Biochemist: This site on the PTS transporter subunit EIIB of Ruminococcus gnavus mixes charged arginines, polar loops and hydrophobic strand residues. How does one small protein accommodate them all?

The target is: MAEAVKDYQKLEHDIIRLAGGADNIASAQRCATRLRLVLKNTPGQAEEKIKALPGVITVVQKQGQFQVVIGNHVGDVFEAVSAELETNKKTEQEERPKKKKTC

The starting minibinder, 91 residues long, is: SEEREMYLFLALLDMYVEEIAPKANEKLANYTSGSKSPKEFFDNFAKGFYMAMKDEISLKDMIKAIEEEGKKYPKEAKLFLKRFLEYVAQQ

Co-folded model of the target and the binder:
Amino acid sequence: MAEAVKDYQKLEHDIIRLAGGADNIASAQRCATRLRLVLKNTPGQAEEKIKALPGVITVVQKQGQFQVVIGNHVGDVFEAVSAELETNKKTEQEERPKKKKTC
Amino acid sequence: SEEREMYLFLALLDMYVEEIAPKANEKLANYTSGSKSPKEFFDNFAKGFYMAMKDEISLKDMIKAIEEEGKKYPKEAKLFLKRFLEYVAQQ
């Protein structure tokens, strides 16, 4: 149980890393079975490396999306991915304070 | 193994839902959320497929989709159709 929860966080981190990092992921969505990523650039061997991750059933590239088939844990993985992508977005905005007014 | 083919078949059916009825895709995802085992996920997917799609396509078309998307996974499609129809009969 506890290791399975940690495995989803590790899986999420590995997927993002192998997909080229959070800044390479333009958007993430999910379905009942799949994490659907729009990548700015598809790193070489990303599909092969992500397919090999524990917890990944397969990868499908379709209609400009990099789709990771996960199954019943896709919701947990998606929440972790979304949180990291949202944090990365906020960090970019906060790291570059507004050029203008603060009000 | 047996779980892998199950998830591959369900992913094909999931893709079908996304293509035919995009707003039903979220409903289906909600029905499968919180599943604690592959068996529970399979059962929730069968219920969710009916409940998400019943206002979008006919039962006949749902059965066709299960059969069509299951051409590569005949064991999984047959089992899914059985569970799906069992749920439909309870409604």
């Amino acid at each position: 149980m506890a290791e399975a929860v940690k495995d989803y966080q590790k899986l999420e981190h590995d997927i993002i890393r192998l997909a080229g990092g959070a800044d390479n992921i333009a958007s993430a969505q999910r379905c009942a079975t799949r994490l659907r990523l729009v990548l700015k650039n598809t790193p070489g061997q990303a599909e092969e490396k992500i397919k090999a991750l524990p917890g990944v059933i397969t990868v499908v590239q379709k209609q400009g999306q990099f789709q990771v088939v996960i199954g019943n844990h896709v919701g947990d993985v998606f929440e972790a991915v979304s949180a990291e992508l949202e944090t990365n977005k906020k960090t970019e905005q906060e790291e570059r304070p507004k050029k203008k007014k603060t009000c | 193994s047996e779980e892998r083919e199950m998830y591959l078949f369900l992913a094909l059916l999931d893709m079908y839902v996304e293509e035919i009825a995009p707003k039903a895709n979220e409903k289906l995802a909600n029905y499968t959320s919180g599943s604690k085992s592959p068996k529970e996920f399979f059962d929730n997917f069968a219920k969710g497929f009916y409940m998400a799609m019943k206002d979008e396509i006919s039962l006949k078309d749902m059965i066709k989709a299960i059969e069509e998307e299951g051409k590569k996974y005949p064991k999984e499609a047959k089992l899914f159709l059985k569970r799906f129809l069992e749920y439909v009969a309870q409604q």

Structural biologist: Each candidate makes swaps in the binder and is compared with the working design, the best so far. All the structures and outcomes are computed, not measured.

Biochemist: What happens with Y7N and E18N?

Structural biologist: The pair is predicted to be severely damaging. On the binder's first helix, Y7 lies against target I57, G71 and N72, while E18 forms salt bridges with target R34 and R36. N7 keeps only I57, and neutral N18 trades the bridges for a hydrogen bond to target Q63. Either loss could matter.

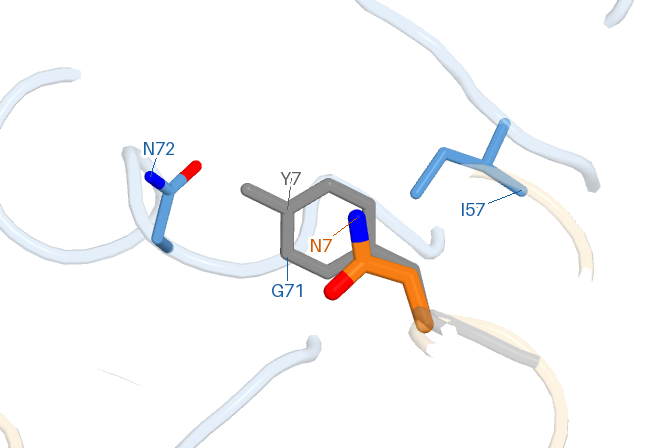
Y7N beside target I57, G71 and N72, with the old side chain gray, the new orange and target residues blue. In every panel, a dashed line is a polar contact in that particular model; the description keeps to bonds found in a majority of the models.

Biochemist: And E5D, D14E and S33K?

Structural biologist: This candidate is predicted to be advantageous and becomes the working design. E14 keeps the aspartate's hydrogen bonds to the target's A32 and T33 backbone and its salt bridge to R34, and now also rests against that arginine. Extra reach may help, though no swap is isolated. Binder position 5 makes no steady contact, and loop residue K33 brings a like charge near target R30.

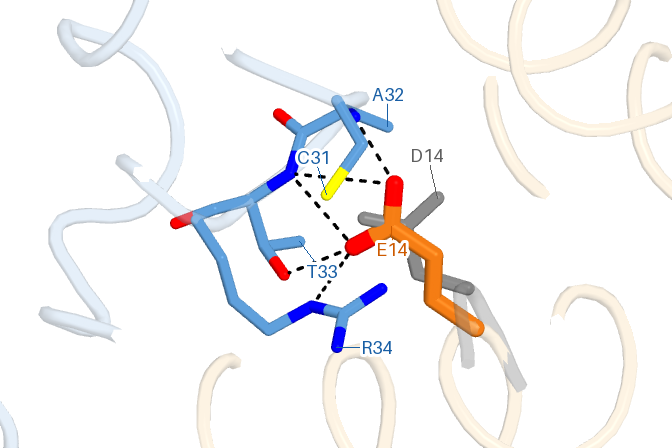
D14E beside target C31, A32, T33 and R34.

Biochemist: What about E14S with F41T?

Structural biologist: They are predicted to be severely damaging. No reliable pose emerges, so I can only infer from what is removed: the carboxylate at the target loop, and a third-helix ring spanning target A32, T33, G71 and N72.

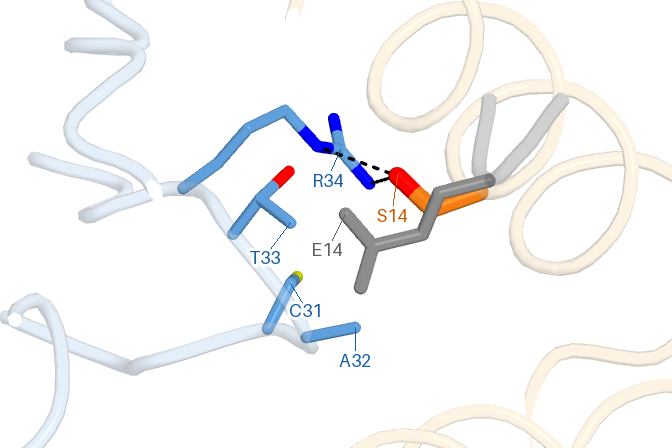
E14S beside target C31 to R34.

Biochemist: Y7Q and E14I?

Structural biologist: These too are predicted to be very damaging, and the binder's placement is uncertain. Isoleucine's side chain can form neither glutamate's hydrogen bonds nor its salt bridge, and glutamine lacks tyrosine's ring.

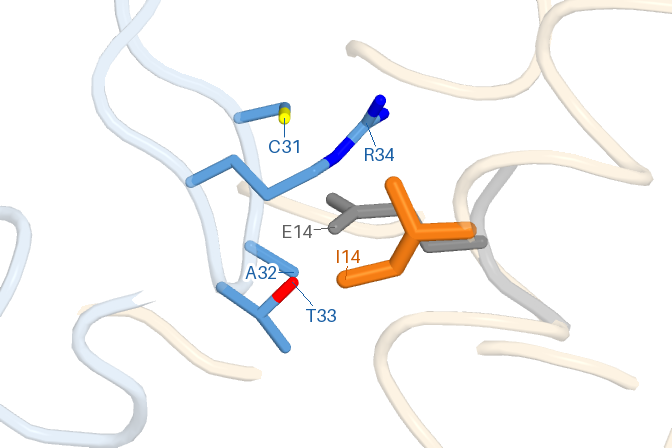
E14I laid onto the earlier design's pose, beside target C31 to R34.

Biochemist: How do Y7L, L8M and E14L fare?

Structural biologist: The trio is predicted to be severely damaging, with no trustworthy pose. Binder L8 normally touches target I57 and T58, but its swap is hard to judge when the ring and acid also go.

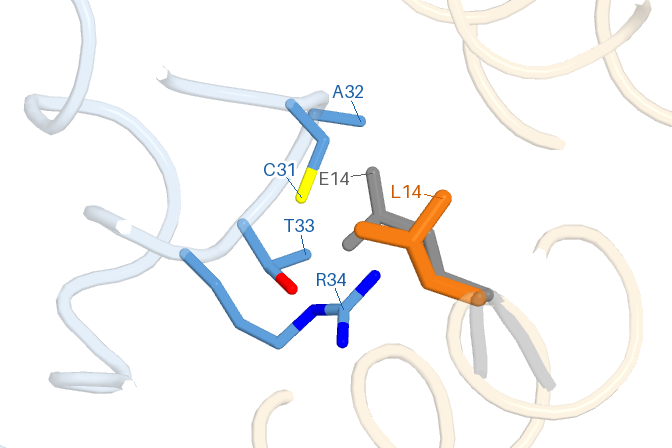
E14L beside target C31 to R34.

Biochemist: What of E14D, E18D and K33S?

Structural biologist: They are predicted to be tolerated, about level with the working design, which stays. D14 still hydrogen-bonds to the target loop, and D18 still pairs with target R34 and R36, so charge seems more important than length. S33 removes the like charge near target R30.

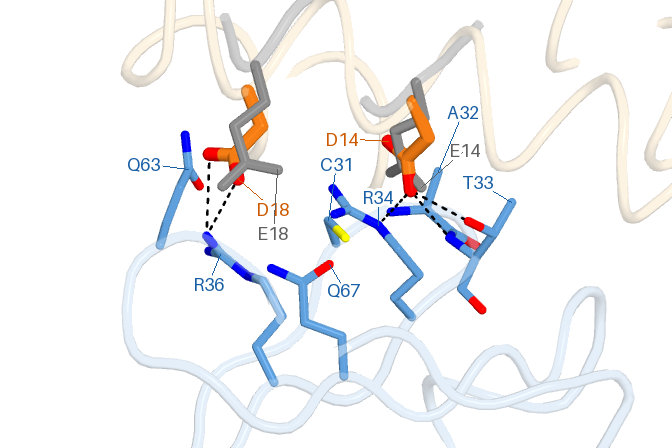
E14D and E18D beside target A32, T33, R34 and R36.

Biochemist: L28M, F41V and F45Y?

Structural biologist: That combination is predicted to be heavily damaging, and its contacts can't be assigned confidently. Binder F41 and F45 both meet target A32, which L28 grazes. Replacing one ring and adding a hydroxyl to the other may spoil that fit.

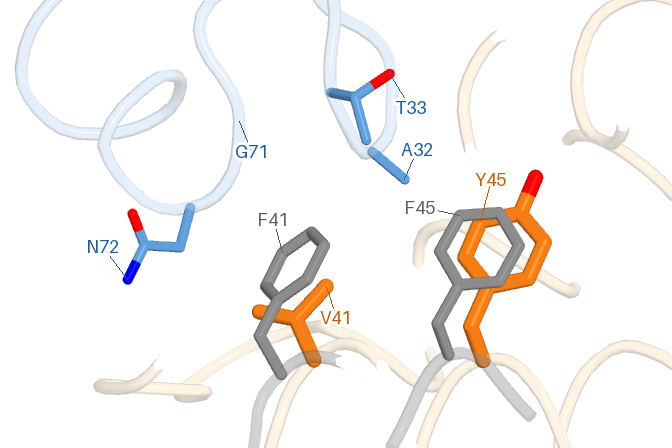
F41V and F45Y beside target A32, T33, G71 and N72.

Biochemist: And E14A, F41I and F45Y?

Structural biologist: Severely damaging is again the prediction, without a dependable pose. Alanine offers target R34 no charge, and branched isoleucine probably substitutes poorly for a flat ring.

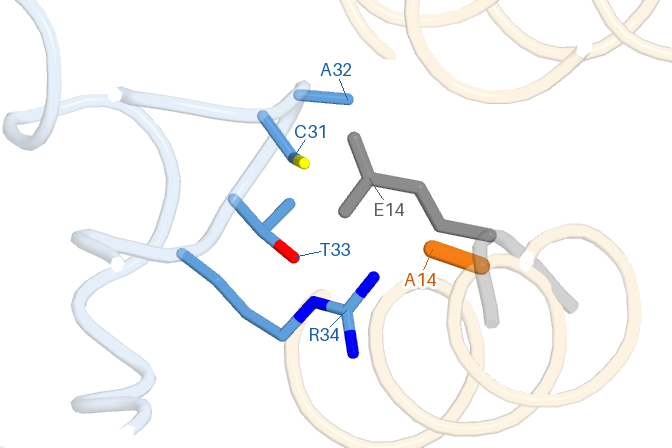
E14A beside target C31 to R34.

Biochemist: What do D5E, E14D and K39E do?

Structural biologist: They are predicted to be damaging, though less drastically. D14 keeps the hydrogen bonds and salt bridge but stops packing against target C31 and R34, while the other two positions make no steady contact. Since E14D also appears in a tolerated candidate, the contacts don't really explain this.

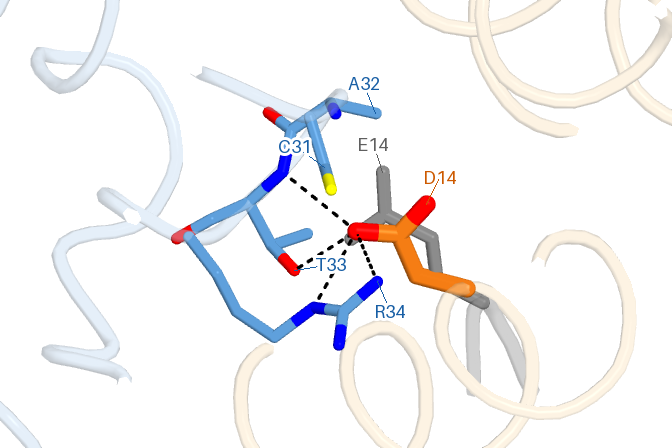
E14D beside target C31 to R34.

Biochemist: L10A, M15F and T32V?

Structural biologist: This set is predicted to be very damaging, for no reason the contacts make clear. Binder position 10 still only brushes target T33, and F15 keeps target R34 and V60 while adding K62. On the second helix, V32 gains contact with target A32 as binder A29 loses it.

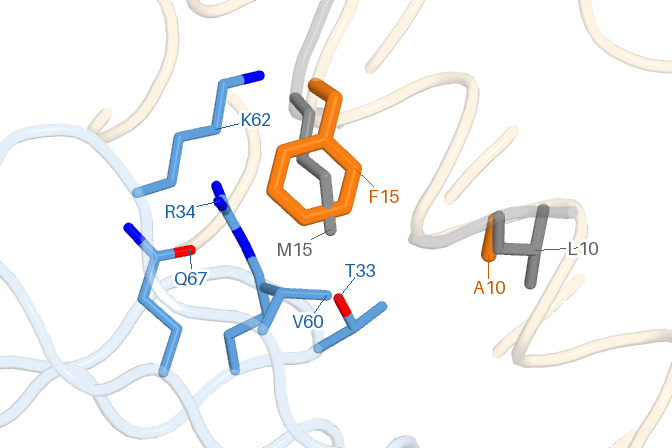
M15F and L10A beside target T33, R34, V60 and K62.

Biochemist: How about M15E, F41V and E86K?

Structural biologist: Together they are predicted to be severely damaging. E15 gains a salt bridge to target K62, but methionine's packing against R34 and V60 goes, as does binder E18's bridge to R34. V41 reaches only target N72, and K86 makes no steady contact. The new ion pair apparently cannot compensate.

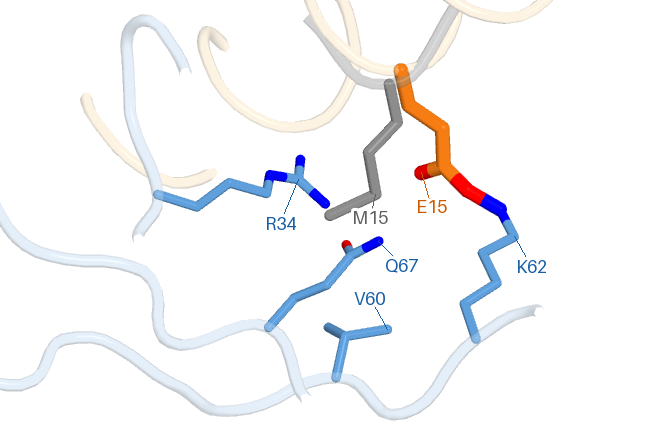
M15E beside target R34, V60 and K62.

Biochemist: Y7F, E18R and F41E?

Structural biologist: They are predicted to be heavily damaging, leaving no credible pose. R18 would plausibly repel target R34 and R36, E41 puts charge where a ring sits, and F7 drops a hydroxyl. I can't separate their effects.

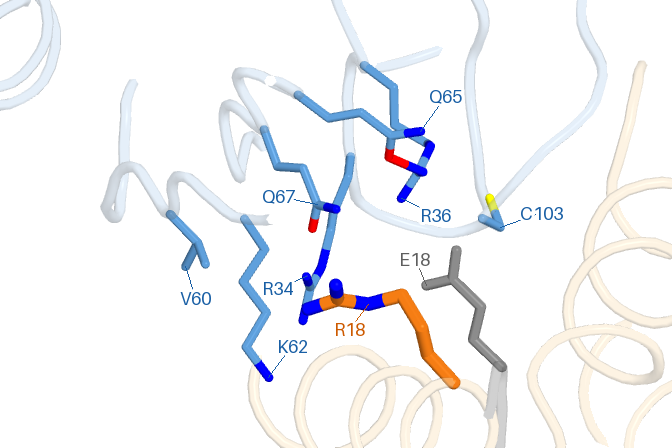
E18R beside target R34, R36, V60 and K62.

Biochemist: What about L10T, E14Y and L28Y?

Structural biologist: The candidate is predicted to be severely damaging, and its orientation is unclear. Both leucines only graze the target, so I suspect the bulky, neutral tyrosine replacing the acid.

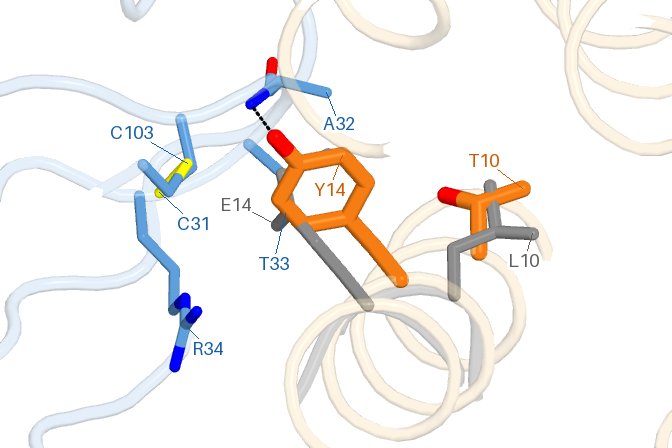
E14Y and L10T beside target C31 to R34.

Biochemist: Y7L with E14T?

Structural biologist: That pair is predicted to be very damaging. T14 hydrogen-bonds to target T33 and R34 but loses the backbone bonds and salt bridge, suggesting a hydroxyl is no substitute for a carboxylate. L7 also loses target N72.

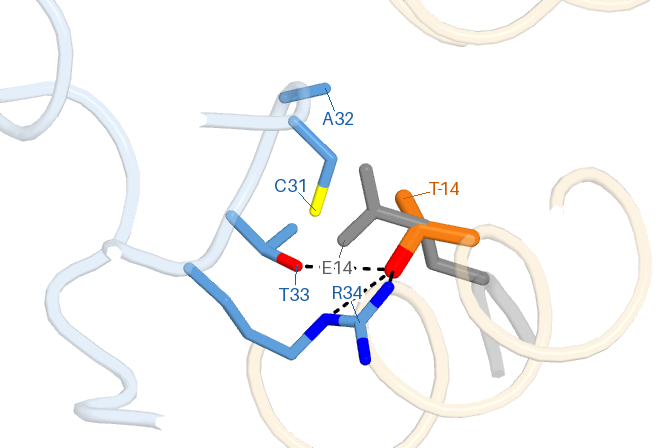
E14T beside target C31 to R34.

Biochemist: A29D and F41V?

Structural biologist: These are predicted to be severely damaging. D29 gains a salt bridge with target R30 but leaves A32, and V41 again retains only target N72. Lost packing probably outweighs the charge pairing.

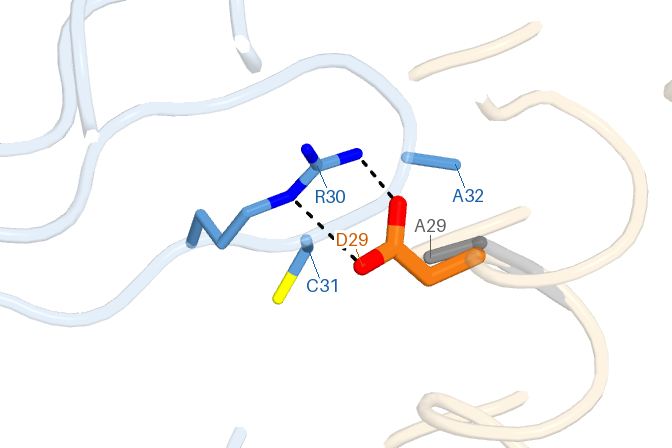
A29D beside target R30, C31 and A32.

Biochemist: How do Y7Q and L28K fare?

Structural biologist: They are predicted to be heavily damaging, which the contacts don't explain. Q7 keeps tyrosine's partners and hydrogen-bonds to the target's N72 backbone, while K28 hardly meets target A32. The missing ring or added charge might be responsible.

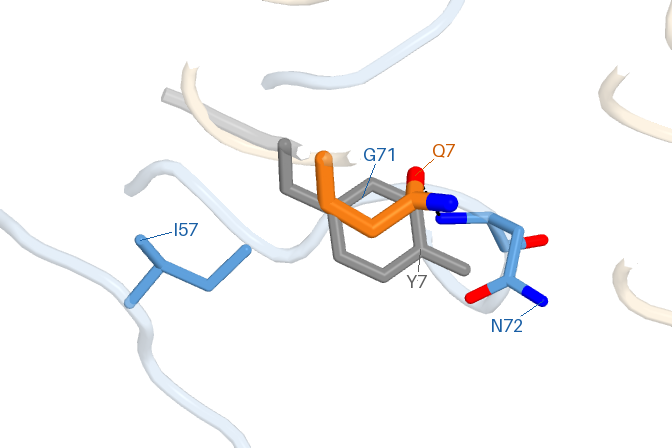
Y7Q beside target I57, G71 and N72.

Biochemist: What about L8F and A11F?

Structural biologist: The pair is predicted to be advantageous and joins the working design. F8 keeps leucine's contacts with target I57 and T58. Where A11 touches only target V69, F11 also covers R34, T58 and V60, and binder M15 shifts from V60 to K62. Broader hydrophobic coverage of the strands is a likely reason, though neither swap is tested alone.

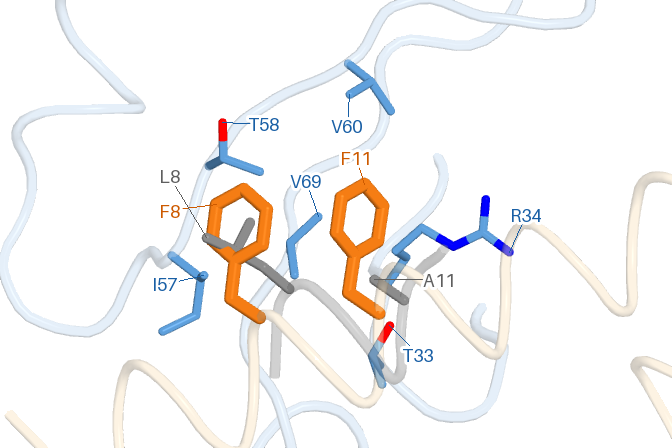
A11F and L8F beside target R34, I57, T58, V60 and V69.

Biochemist: Which design comes out best?

Structural biologist: That one, carrying E5D, L8F, A11F, D14E and S33K. It is predicted to be far better than the start, with a confidently modelled interface.

Its sequence is: SEERDMYFFLFLLEMYVEEIAPKANEKLANYTKGSKSPKEFFDNFAKGFYMAMKDEISLKDMIKAIEEEGKKYPKEAKLFLKRFLEYVAQQ

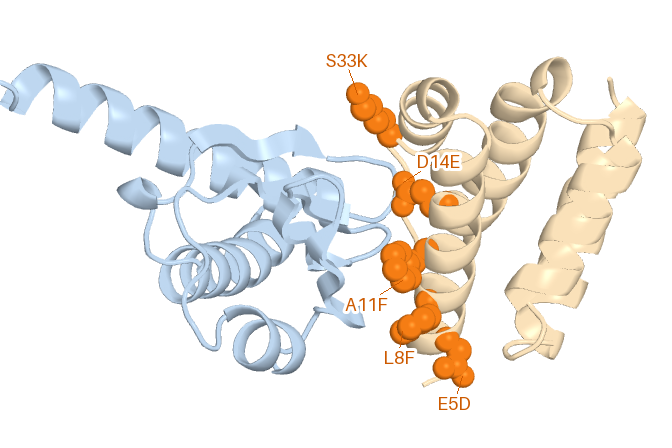
The final complex, target pale blue and binder pale orange, with side chains that differ from the start as orange spheres.

Biochemist: So what does this target want?

Structural biologist: The predictions favor an acid at binder position 14, perhaps preferably glutamate, to engage the target's A32 and T33 backbone and R34, and another at 18 facing R34 and R36. Around these they favor aromatic packing: binder F8 and F11 over the strands, Y7 and F41 against target G71 and N72, and F45 against target A32. Because the swaps come in groups, each assignment is an inference. The predictions disfavor neutralizing those acids or reversing their charge, replacing the rings at 7 and 41 with smaller side chains, and giving up packing for an extra salt bridge.